# Fitting an antibody to a polyketide cyclase family protein

Our target is an Actinomycetes protein annotated as polyketide cyclase / dehydrase and lipid transport: MRFRDCAVPEGTGLATFRDGSPYLNSSAVEVDLPAGVAVTAPDLARAALARPNLVPERLQPVADALTRVQGVLFKPFGLEPNTSHRKRAMPELATGNRFGPWQVYSVEDGEVVMGDTDPLWDYRVSFLVTGSIARLGVVLRARNKPGEIYYRMMRRMQQRMLRDALERGLQTVAAEAPEAPIADEAR

Here is our starting antibody Fv, its heavy and light chains each numbered sequentially: VH: QVQLVQSGAEVKKPGSSVKVSCKASGYKMHRFSINWVRQAPGQGLEWMGRIFLLLGSTDYNGKFKGRVTITADKSTSTAYMELSSLRSEDTAVYYCARIDNGIQALAYWGQGTLVTVSS VL: DIVMTQTPLSLPVTPGEPASISCRSSKSLLFPLYPPDLYWYLQKPGQSPQLLIYQYSNRASGVPDRFSGSGSGTDFTLKISRVEAEDVGVYYCAQSLFSIYTFGGGTKVEIK

Computed backbone of the complex, before any changes:
């Protein structure tokens, strides 16, 4: 069982965002789930973002400084850093909330759509579970030339980042799952 | 309680292969990645690769250029690391290690297996 | 590939005194909104490595509070506020960006 690059599936909430206007990038990673593994998209989203991933208070100045350095690099293009993540508790994963770093746009058993609009990009990220396939996808629009340039610098790492995030989320779900029914363990 | 128990020390000739085992207990082995790390005498730690059996995914340190193969057997709760085309510089203690829940830290380590490659 | 460089290679200490170990990565480990995947391990003589610090600053379970980690971007530090005899061994920093582990060369802490 292996990770595969794939297109954003048709008929999904992420595909609706993709099709709404021209985009700079639309891509996903998928993996087959073994028999007896039951996971929903909300469970996967919670697990992927539940890492001890809030910036510790004593390091918040460091995170803010990195954001300001990025802002200085792009300030000639009229951009300002996004600092809205500073006080993120992990509230309920629900439409309209922020959960971890992202705004939640929709929550369904088969798909969670999250994302943000920041000075550089307008983007959505989707955790998708369909049958025995789990996917993590992204659709991204650059809001300006600096956003386009920065994305081109980072694009080679994107599929590896998606794979890593999907795999880590599934590791967390698998570690926390109740004991599975007989199918996989009886074999 | 999580426990990783490795196979015993081995003496090998150059050009041969070695397969080290790591028996996991106290958890469902397929639910967590198992990593392999080696340490040459008097030297530091070197990551060799990992397996996450639930997904069948593996990653390897490119330094070994396909000489390392990591497998696992769910039915026996045992992971394996095979290193082929052995050289004298492959003399090392080989460790298996499991990540902790919710973090990627290598929190649980086997006792180590000394592999000596000599003519 | 990310290279982790530790200094010093050897650190003789007097019990009760502070100690400090530096680790530098060849690439930034800081990602927005997430702590870097940087770890500190201690390998006591004749033992397997044991986890001290994860995400560069969080102590693992059972690790005394005399151990602290700090850092940013490419530069990380492990501090021992008051060295005890049981703290001797080789200290390693490590990173796991994209689930690929790279270890520093080690720092041998010994009682002088």
């Amino acid at each position: 069982m292996r990770f595969r690059d794939c297109a954003v599936p048709e008929g999904t909430g992420l595909a609706t965002f993709r099709d709404g206007s021209p985009y700079l990038n639309s891509s996903a990673v998928e993996v087959d789930l073994p028999a007896g593994v039951a996971v929903t998209a909300p469970d996967l989203a919670r697990a992927a973002l539940a890492r001890p991933n809030l910036v510790p208070e004593r390091l918040q100045p460091v995170a803010d400084a990195l954001t300001r350095v990025q802002g200085v690099l792009f300030k000639p293009f009229g951009l300002e850093p996004n600092t809205s993540h500073r006080k993120r508790a992990m509230p309920e994963l629900a439409t309209g909330n922020r959960f971890g770093p992202w705004q939640v746009y929709s929550v369904e058993d088969g798909e969670v759509v999250m994302g943000d609009t920041d000075p550089l990009w307008d983007y959505r990220v989707s955790f998708l579970v369909t049958g025995s396939i789990a996917r993590l996808g992204v659709v991204l629009r650059a809001r300006n030339k600096p956003g386009e340039i920065y994305y081109r610098m980072m694009r080679r790492m994107q599929q590896r980042m998606l794979r890593d995030a999907l795999e880590r989320g599934l590791q967390t779900v698998a570690a926390e799952a109740p004991e599975a029914p007989i199918a996989d363990e009886a074999r | 309680q999580v426990q990783l128990v490795q196979s015993g020390a081995e003496v090998k000739k150059p050009g041969s292969s070695v397969k080290v085992s790591c028996k996991a207990s106290g958890y469902k082995m397929h639910r967590f990645s198992i990593n392999w790390v080696r340490q040459a005498p008097g030297q530091g730690l070197e990551w060799m690769g990992r397996i996450f059996l639930l997904l069948g995914s593996t990653d390897y340190n490119g330094k070994f250029k396909g000489r390392v193969t990591i497998t696992a057997d769910k039915s026996t709760s045992t992971a394996y690391m095979e290193l082929s085309s052995l050289r004298s510089e492959d003399t090392a203690v080989y460790y298996c290690a499991r990540i902790d829940n919710g973090i990627q830290a290598l929190a649980y380590w086997g006792q180590g297996t000394l592999v000596t490659v000599s003519s | 590939d990310i290279v982790m460089t530790q200094t010093p290679l050897s650190l003789p200490v007097t019990p009760g005194e502070p100690a400090s170990i530096s680790c530098r990565s060849s690439k930034s480990l800081l990602f927005p909104l997430y702590p870097p995947d940087l770890y500190w391990y201690l390998q006591k003589p004749g033992q397997s490595p044991q986890l001290l610090i994860y995400q560069y600053s969080n102590r693992a379970s059972g690790v005394p509070d005399r151990f602290s980690g700090s850092g940013s971007g490419t530069d990380f530090t492990l501090k021992i506020s008051r060295v005890e005899a049981e703290d001797v061994g080789v200290y390693y920093c490590a990173q796991s960006l994209f689930s690929i582990y790279t270890f520093g060369g080690g720092t041998k802490v010994e009682i002088k």

Every structure and every effect on binding here is a computer prediction, not a measurement.

## 1. Heavy S57->V

We begin in CDR-H2 with heavy S57->V. The starting design cannot be placed reliably on the target, so the serine's contacts are unknown. All told, this variant is predicted to bind far more strongly, and it becomes our template, the design we build on. The valine rests against target F3, and that hydrophobic pairing probably helps anchor the loop.

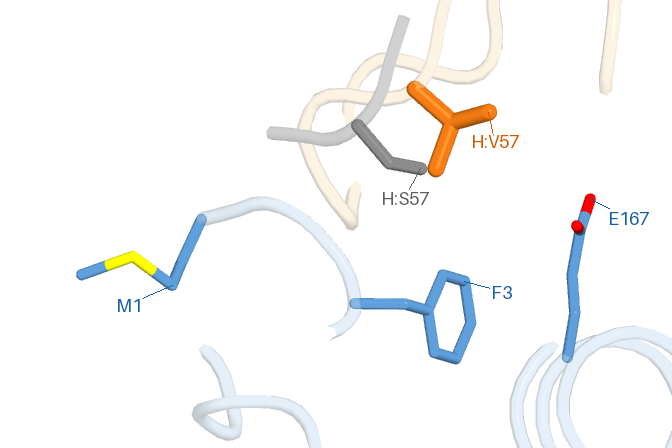
Heavy S57->V, with the old side chain gray, the new one orange, and target M1, F3 and E167 blue. Each close-up shows one of several predicted models, with close polar atoms joined by dashes; only those that persist from model to model count as bonds in the text.

## 2. Light I100->G

In CDR-L3, light I100->G removes a side chain that only grazes target R160. The predicted consequence is greatly weakened binding, so we keep the template. No dependable pose remains. So faint a contact hardly explains that; perhaps isoleucine supports the loop's shape and glycine loosens it.

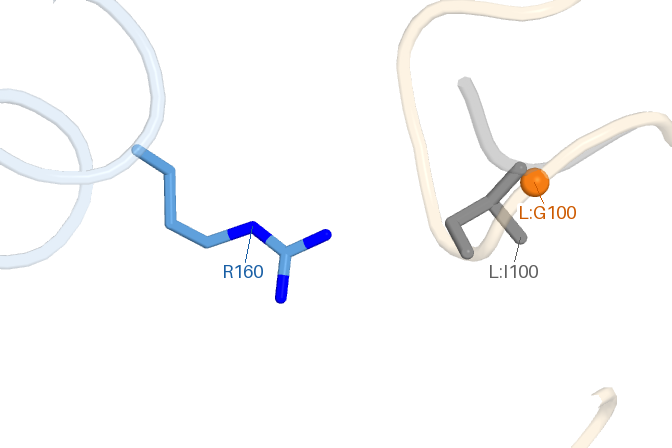
Light I100->G beside target R160, with the variant laid onto the template's pose.

## 3. Heavy L54->G/light S28->R

Now take heavy L54->G/light S28->R. The CDR-H2 leucine leans on target P34, while the CDR-L1 serine has no lasting contact. The pair yields a binder expected to grip far less firmly than the template, and we drop it. It has no reliable placement. Losing the leucine's packing is a plausible cause, but we cannot separate the two changes.

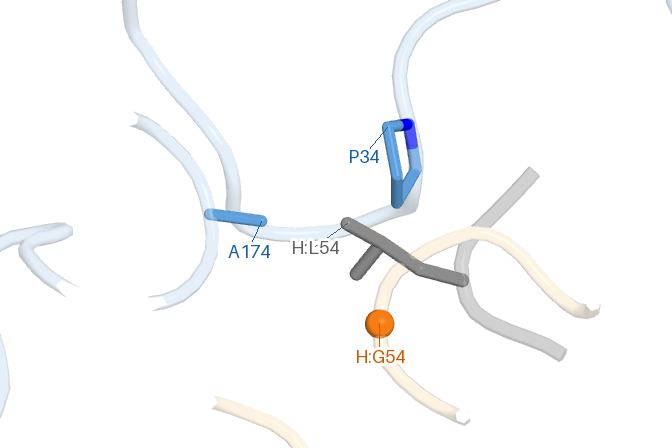
Heavy L54->G with target P34 and A174.

## 4. Heavy F52->L/light D37->L

Heavy F52, in CDR-H2, lies against target E167 and Q171, and light D37, in CDR-L1, forms a salt bridge with target R168. If you make heavy F52->L/light D37->L, predicted binding goes sharply down, so the template stands. Heavy L52 keeps both neighbours, but the salt bridge disappears, and in the shifted pose heavy R31, F32 and I99 let go of target Q171. Either the smaller side chain or the missing charge could be responsible.

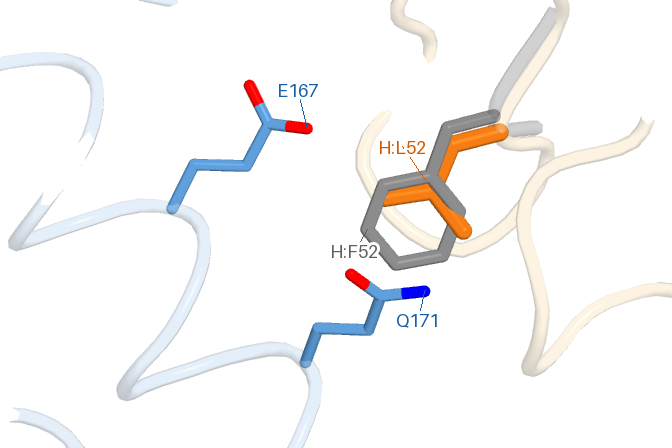
Heavy F52->L with target E167 and Q171.

## 5. Heavy G56->D

Heavy G56->D replaces a CDR-H2 glycine that just brushes target M1 and R2. With it in place, the target is modelled as better engaged, and this becomes our template. The pose adjusts, the aspartate settles against target R2, and heavy L55 reaches target P34. An acid should suit an arginine neighbour, although we see no salt bridge.

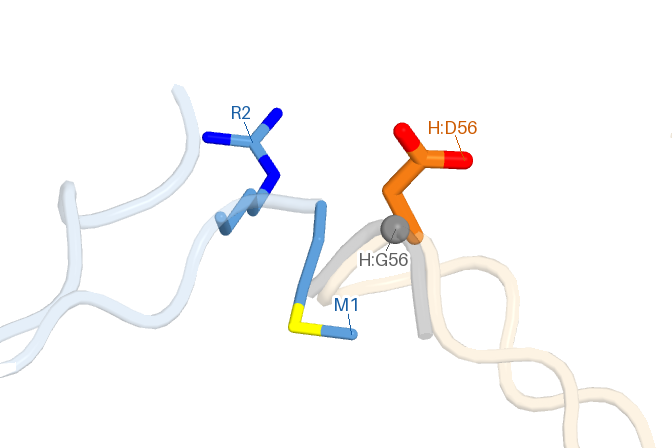
Heavy G56->D with target M1 and R2.

## 6. Heavy L55->W

Next door, heavy L55->W enlarges a leucine nestled among target F3, P34, E167 and L170. All told, the variant is predicted to bind far more weakly, and we discard it. There is no trustworthy pose to inspect, but a space that suits leucine is probably too tight for tryptophan's rigid double ring.

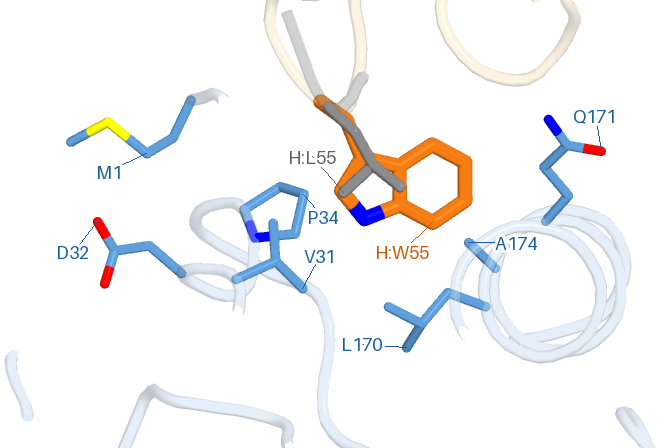
Heavy L55->W with target residues including P34, L170 and Q171.

## 7. Light L33->F

Over in CDR-L1, light L33->F alters a leucine touching target W102. The computed consequence is roughly preserved binding, so the template stays. In a shifted pose, the ring meets target L49, W102, L136, L162 and A165. Notice that extra neighbours need not help: leucine may already supply the hydrophobic contact that matters.

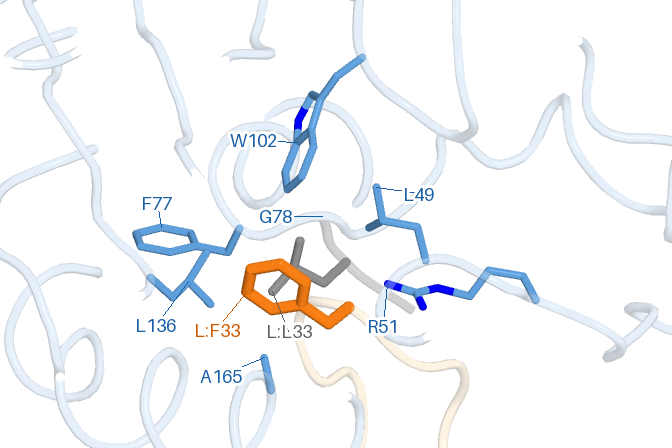
Light L33->F with target residues including L49, W102, L136 and A165.

## 8. Heavy N101->P/light L33->F

Heavy N101->P/light L33->F again replaces the leucine on target W102, along with a CDR-H3 asparagine that skims target Q171, T172, A175 and E176. This yields a binder predicted to grip about as firmly as the template, which we keep. The proline meets target Q171, while the phenylalanine only grazes target W102 and Y123. As the pose moves, heavy S33 takes over from heavy R31 in hydrogen bonding to target Q171, and heavy F32 and D56 lose contacts. Gains and losses may cancel.

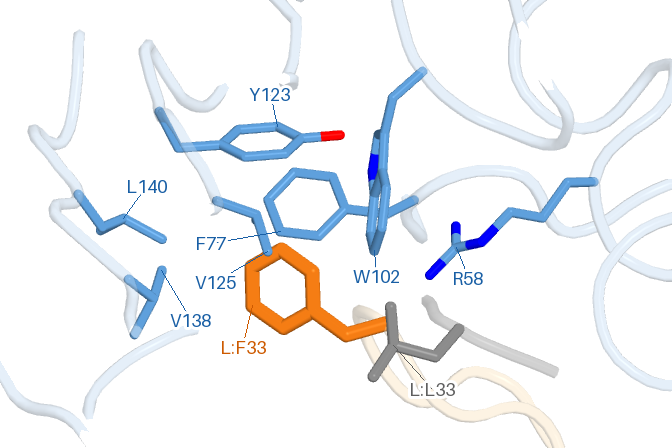
Light L33->F with target residues including F77, W102 and Y123.

## 9. Light P32->F/light L33->F

Light P32 and L33 touch target M161 and W102, respectively. If you make light P32->F/light L33->F, predicted binding more or less stays put, and so does our template. Both rings reach target W102 and A165, among other residues. The shift, however, parts heavy L55 from target P34 and light F31 from target M157, possibly offsetting the new packing.

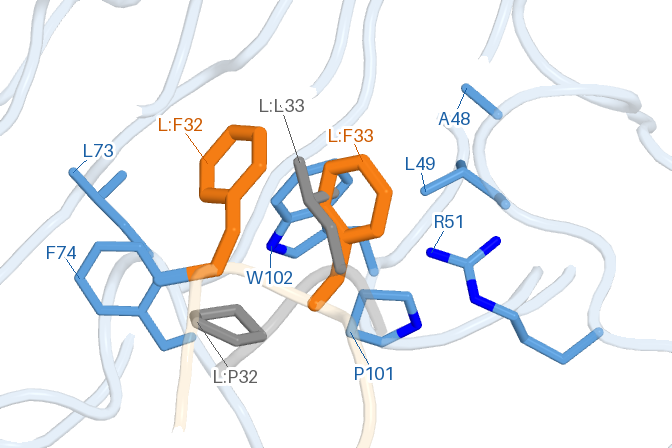
Light P32->F/light L33->F with target residues including L49, F74 and W102.

## 10. Heavy R31->K/light Y34->E

Consider heavy R31->K/light Y34->E. The CDR-H1 arginine hydrogen bonds to the backbone of target A174 and A177, and through its own backbone to target Q171. The CDR-L1 tyrosine lies against target R51, A165 and R168, hydrogen bonding to that alanine's backbone. With both changes in place, the target is modelled as better engaged, and we carry both forward.

The lysine keeps the arginine's hydrogen bonds and adds a salt bridge to target E179. The glutamate replaces light D37 as the partner of target R168, though it sits near the like-charged target D164. Better charge pairing may explain the gain, but neither change can claim it alone.

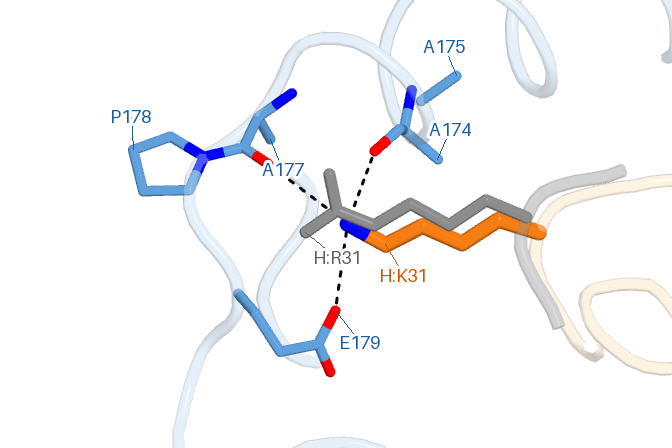
Heavy R31->K with target residues including A174, A177 and E179.

## 11. Light P32->F/light S96->G

In light P32->F/light S96->G, we replace a proline now touching target F74, F77 and M161, and a CDR-L3 serine with no persistent contact. All told, the variant is predicted to bind much like the template, and we leave it aside. The ring finds target M154 instead, and the glycine finds no partner. This looks like one hydrophobic contact traded for another.

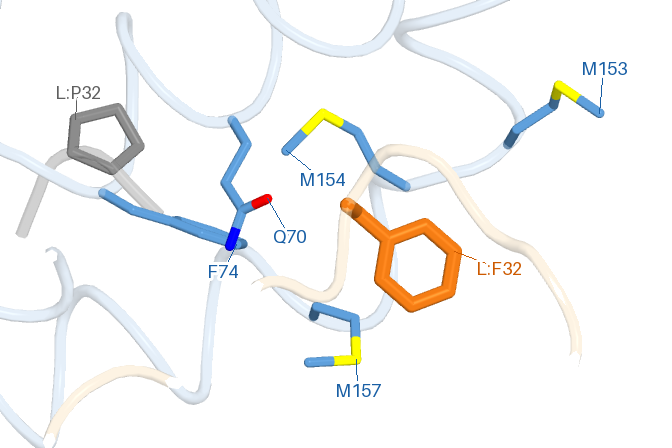
Light P32->F near target F74, M154 and M157, with the template laid onto the variant's pose.

## 12. Light L33->F

We revisit light L33->F on the current template, where the leucine contacts target W102 and A165. The predicted consequence is essentially preserved binding, so leucine stays. The ring holds target W102 and exchanges A165 for Y123, while CDR-H3 gains hydrogen bonds and heavy K31 loses one. Apparently either hydrophobic side chain serves here.

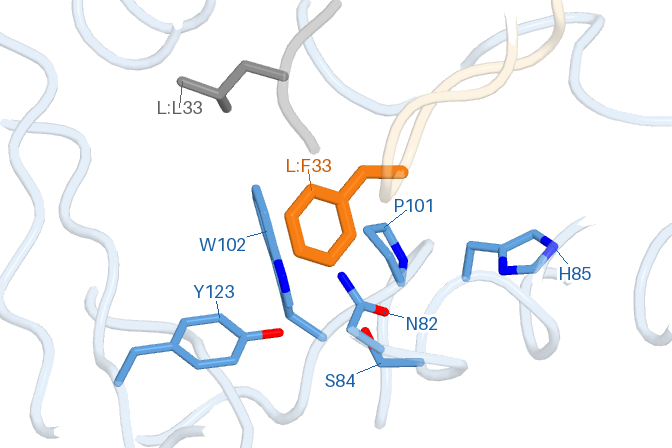
Light L33->F near target P101, W102 and Y123, with the template laid onto the variant's pose.

## 13. Heavy F32->V

Heavy F32->V shrinks a CDR-H1 side chain lying on target Q171 and A175. It yields a binder expected to grip less firmly than the template, so we keep phenylalanine. Valine makes no steady contact, and the shifted pose loses hydrogen bonds from heavy K31 to target Q171 and light S99 to target D164. Valine is probably too short to reach the helix.

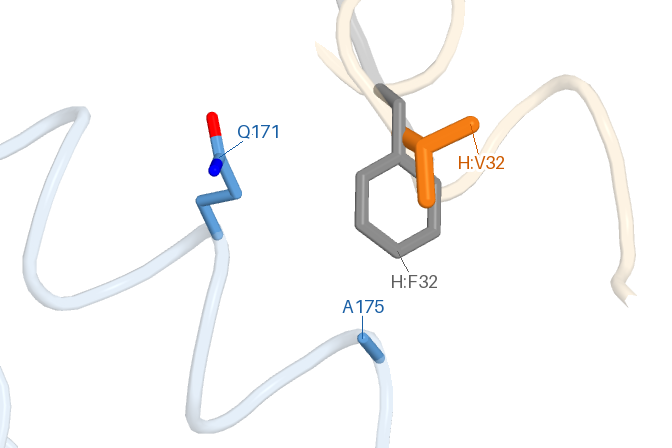
Heavy F32->V with target Q171 and A175.

## 14. Heavy F32->D/heavy R50->K

Heavy F32->D/heavy R50->K replaces that same ring, plus a CDR-H2 arginine that pairs with target E167 near the like-charged target R163. If you make both changes, predicted binding goes steeply down, and the template stays. Lysine preserves the salt bridge, but aspartate finds no partner, and heavy L55 slips off target E167 and L170. Given the valine result, I suspect the missing ring contributes, though the lysine may too.

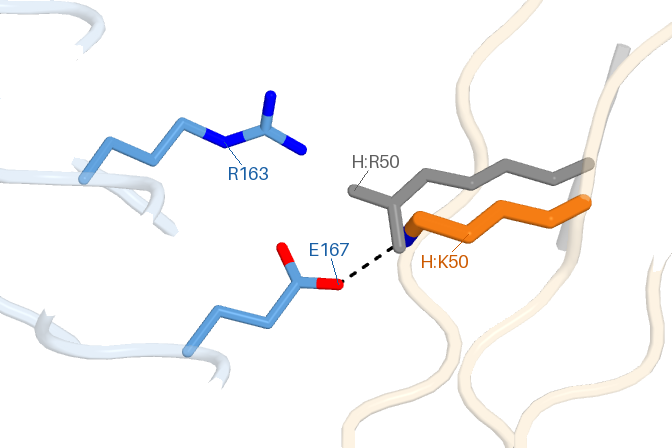
Heavy R50->K with target R163 and E167.

## 15. Heavy N101->P

Heavy N101->P, by itself, replaces the asparagine that lightly touches target Q171, T172, A175 and E176. With proline in place, the target is modelled as engaged about as well as by the template, which we retain. Proline rests on target Q171, heavy K31 loses its hydrogen bond there, and light D37 pairs with target R51. The asparagine's faint contacts seem dispensable.

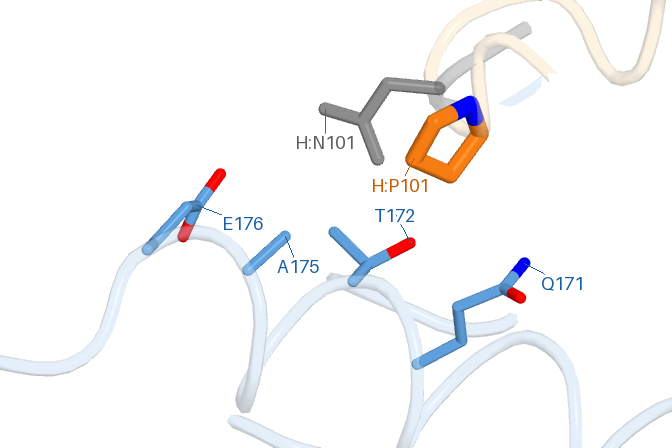
Heavy N101->P with target Q171, T172, A175 and E176.

## What this target asks of a binder

Our best design carries heavy R31->K/heavy G56->D/heavy S57->V/light Y34->E and is predicted to bind far more strongly than the start, with a confidently modelled interface.

Here is its sequence: VH: QVQLVQSGAEVKKPGSSVKVSCKASGYKMHKFSINWVRQAPGQGLEWMGRIFLLLDVTDYNGKFKGRVTITADKSTSTAYMELSSLRSEDTAVYYCARIDNGIQALAYWGQGTLVTVSS VL: DIVMTQTPLSLPVTPGEPASISCRSSKSLLFPLEPPDLYWYLQKPGQSPQLLIYQYSNRASGVPDRFSGSGSGTDFTLKISRVEAEDVGVYYCAQSLFSIYTFGGGTKVEIK

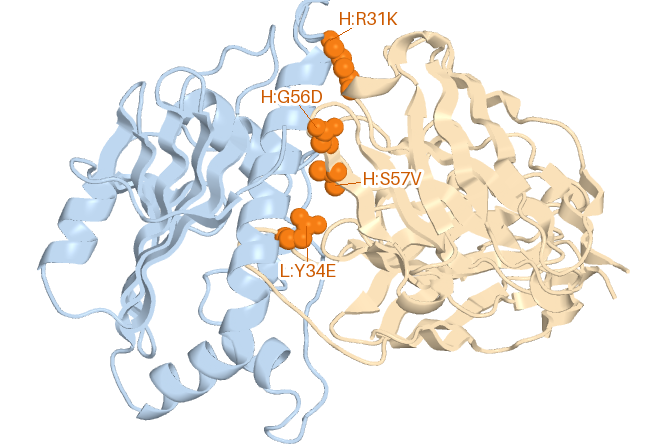
The whole final complex, target pale blue and binder pale orange, with side chains that differ from the start as orange spheres.

So what do the predictions favor? In CDR-H2, they favor modestly sized hydrophobic side chains: valine at heavy 57 on target F3, and leucine at heavy 55 among target F3, P34 and L170, with aspartate between them. Along the target helix bearing Q171, they favor an aromatic ring at heavy 32. Heavy L54 and F52 also look worth keeping, though each is changed only in a pair.

Around that core, the favored design matches charges: heavy K31 with target E179, heavy R50 with target E167, heavy D59 with target R160 and R163, and light E34 with target R168. Light 30 to 33 and light F98 cover the hydrophobic surface around target F74, W102, M157 and M161, where extra rings at light 32 or 33 bring no predicted gain.

The predictions argue against tryptophan at heavy 55, small side chains at heavy 32, and glycine at light 100, even though the isoleucine there scarcely meets the target.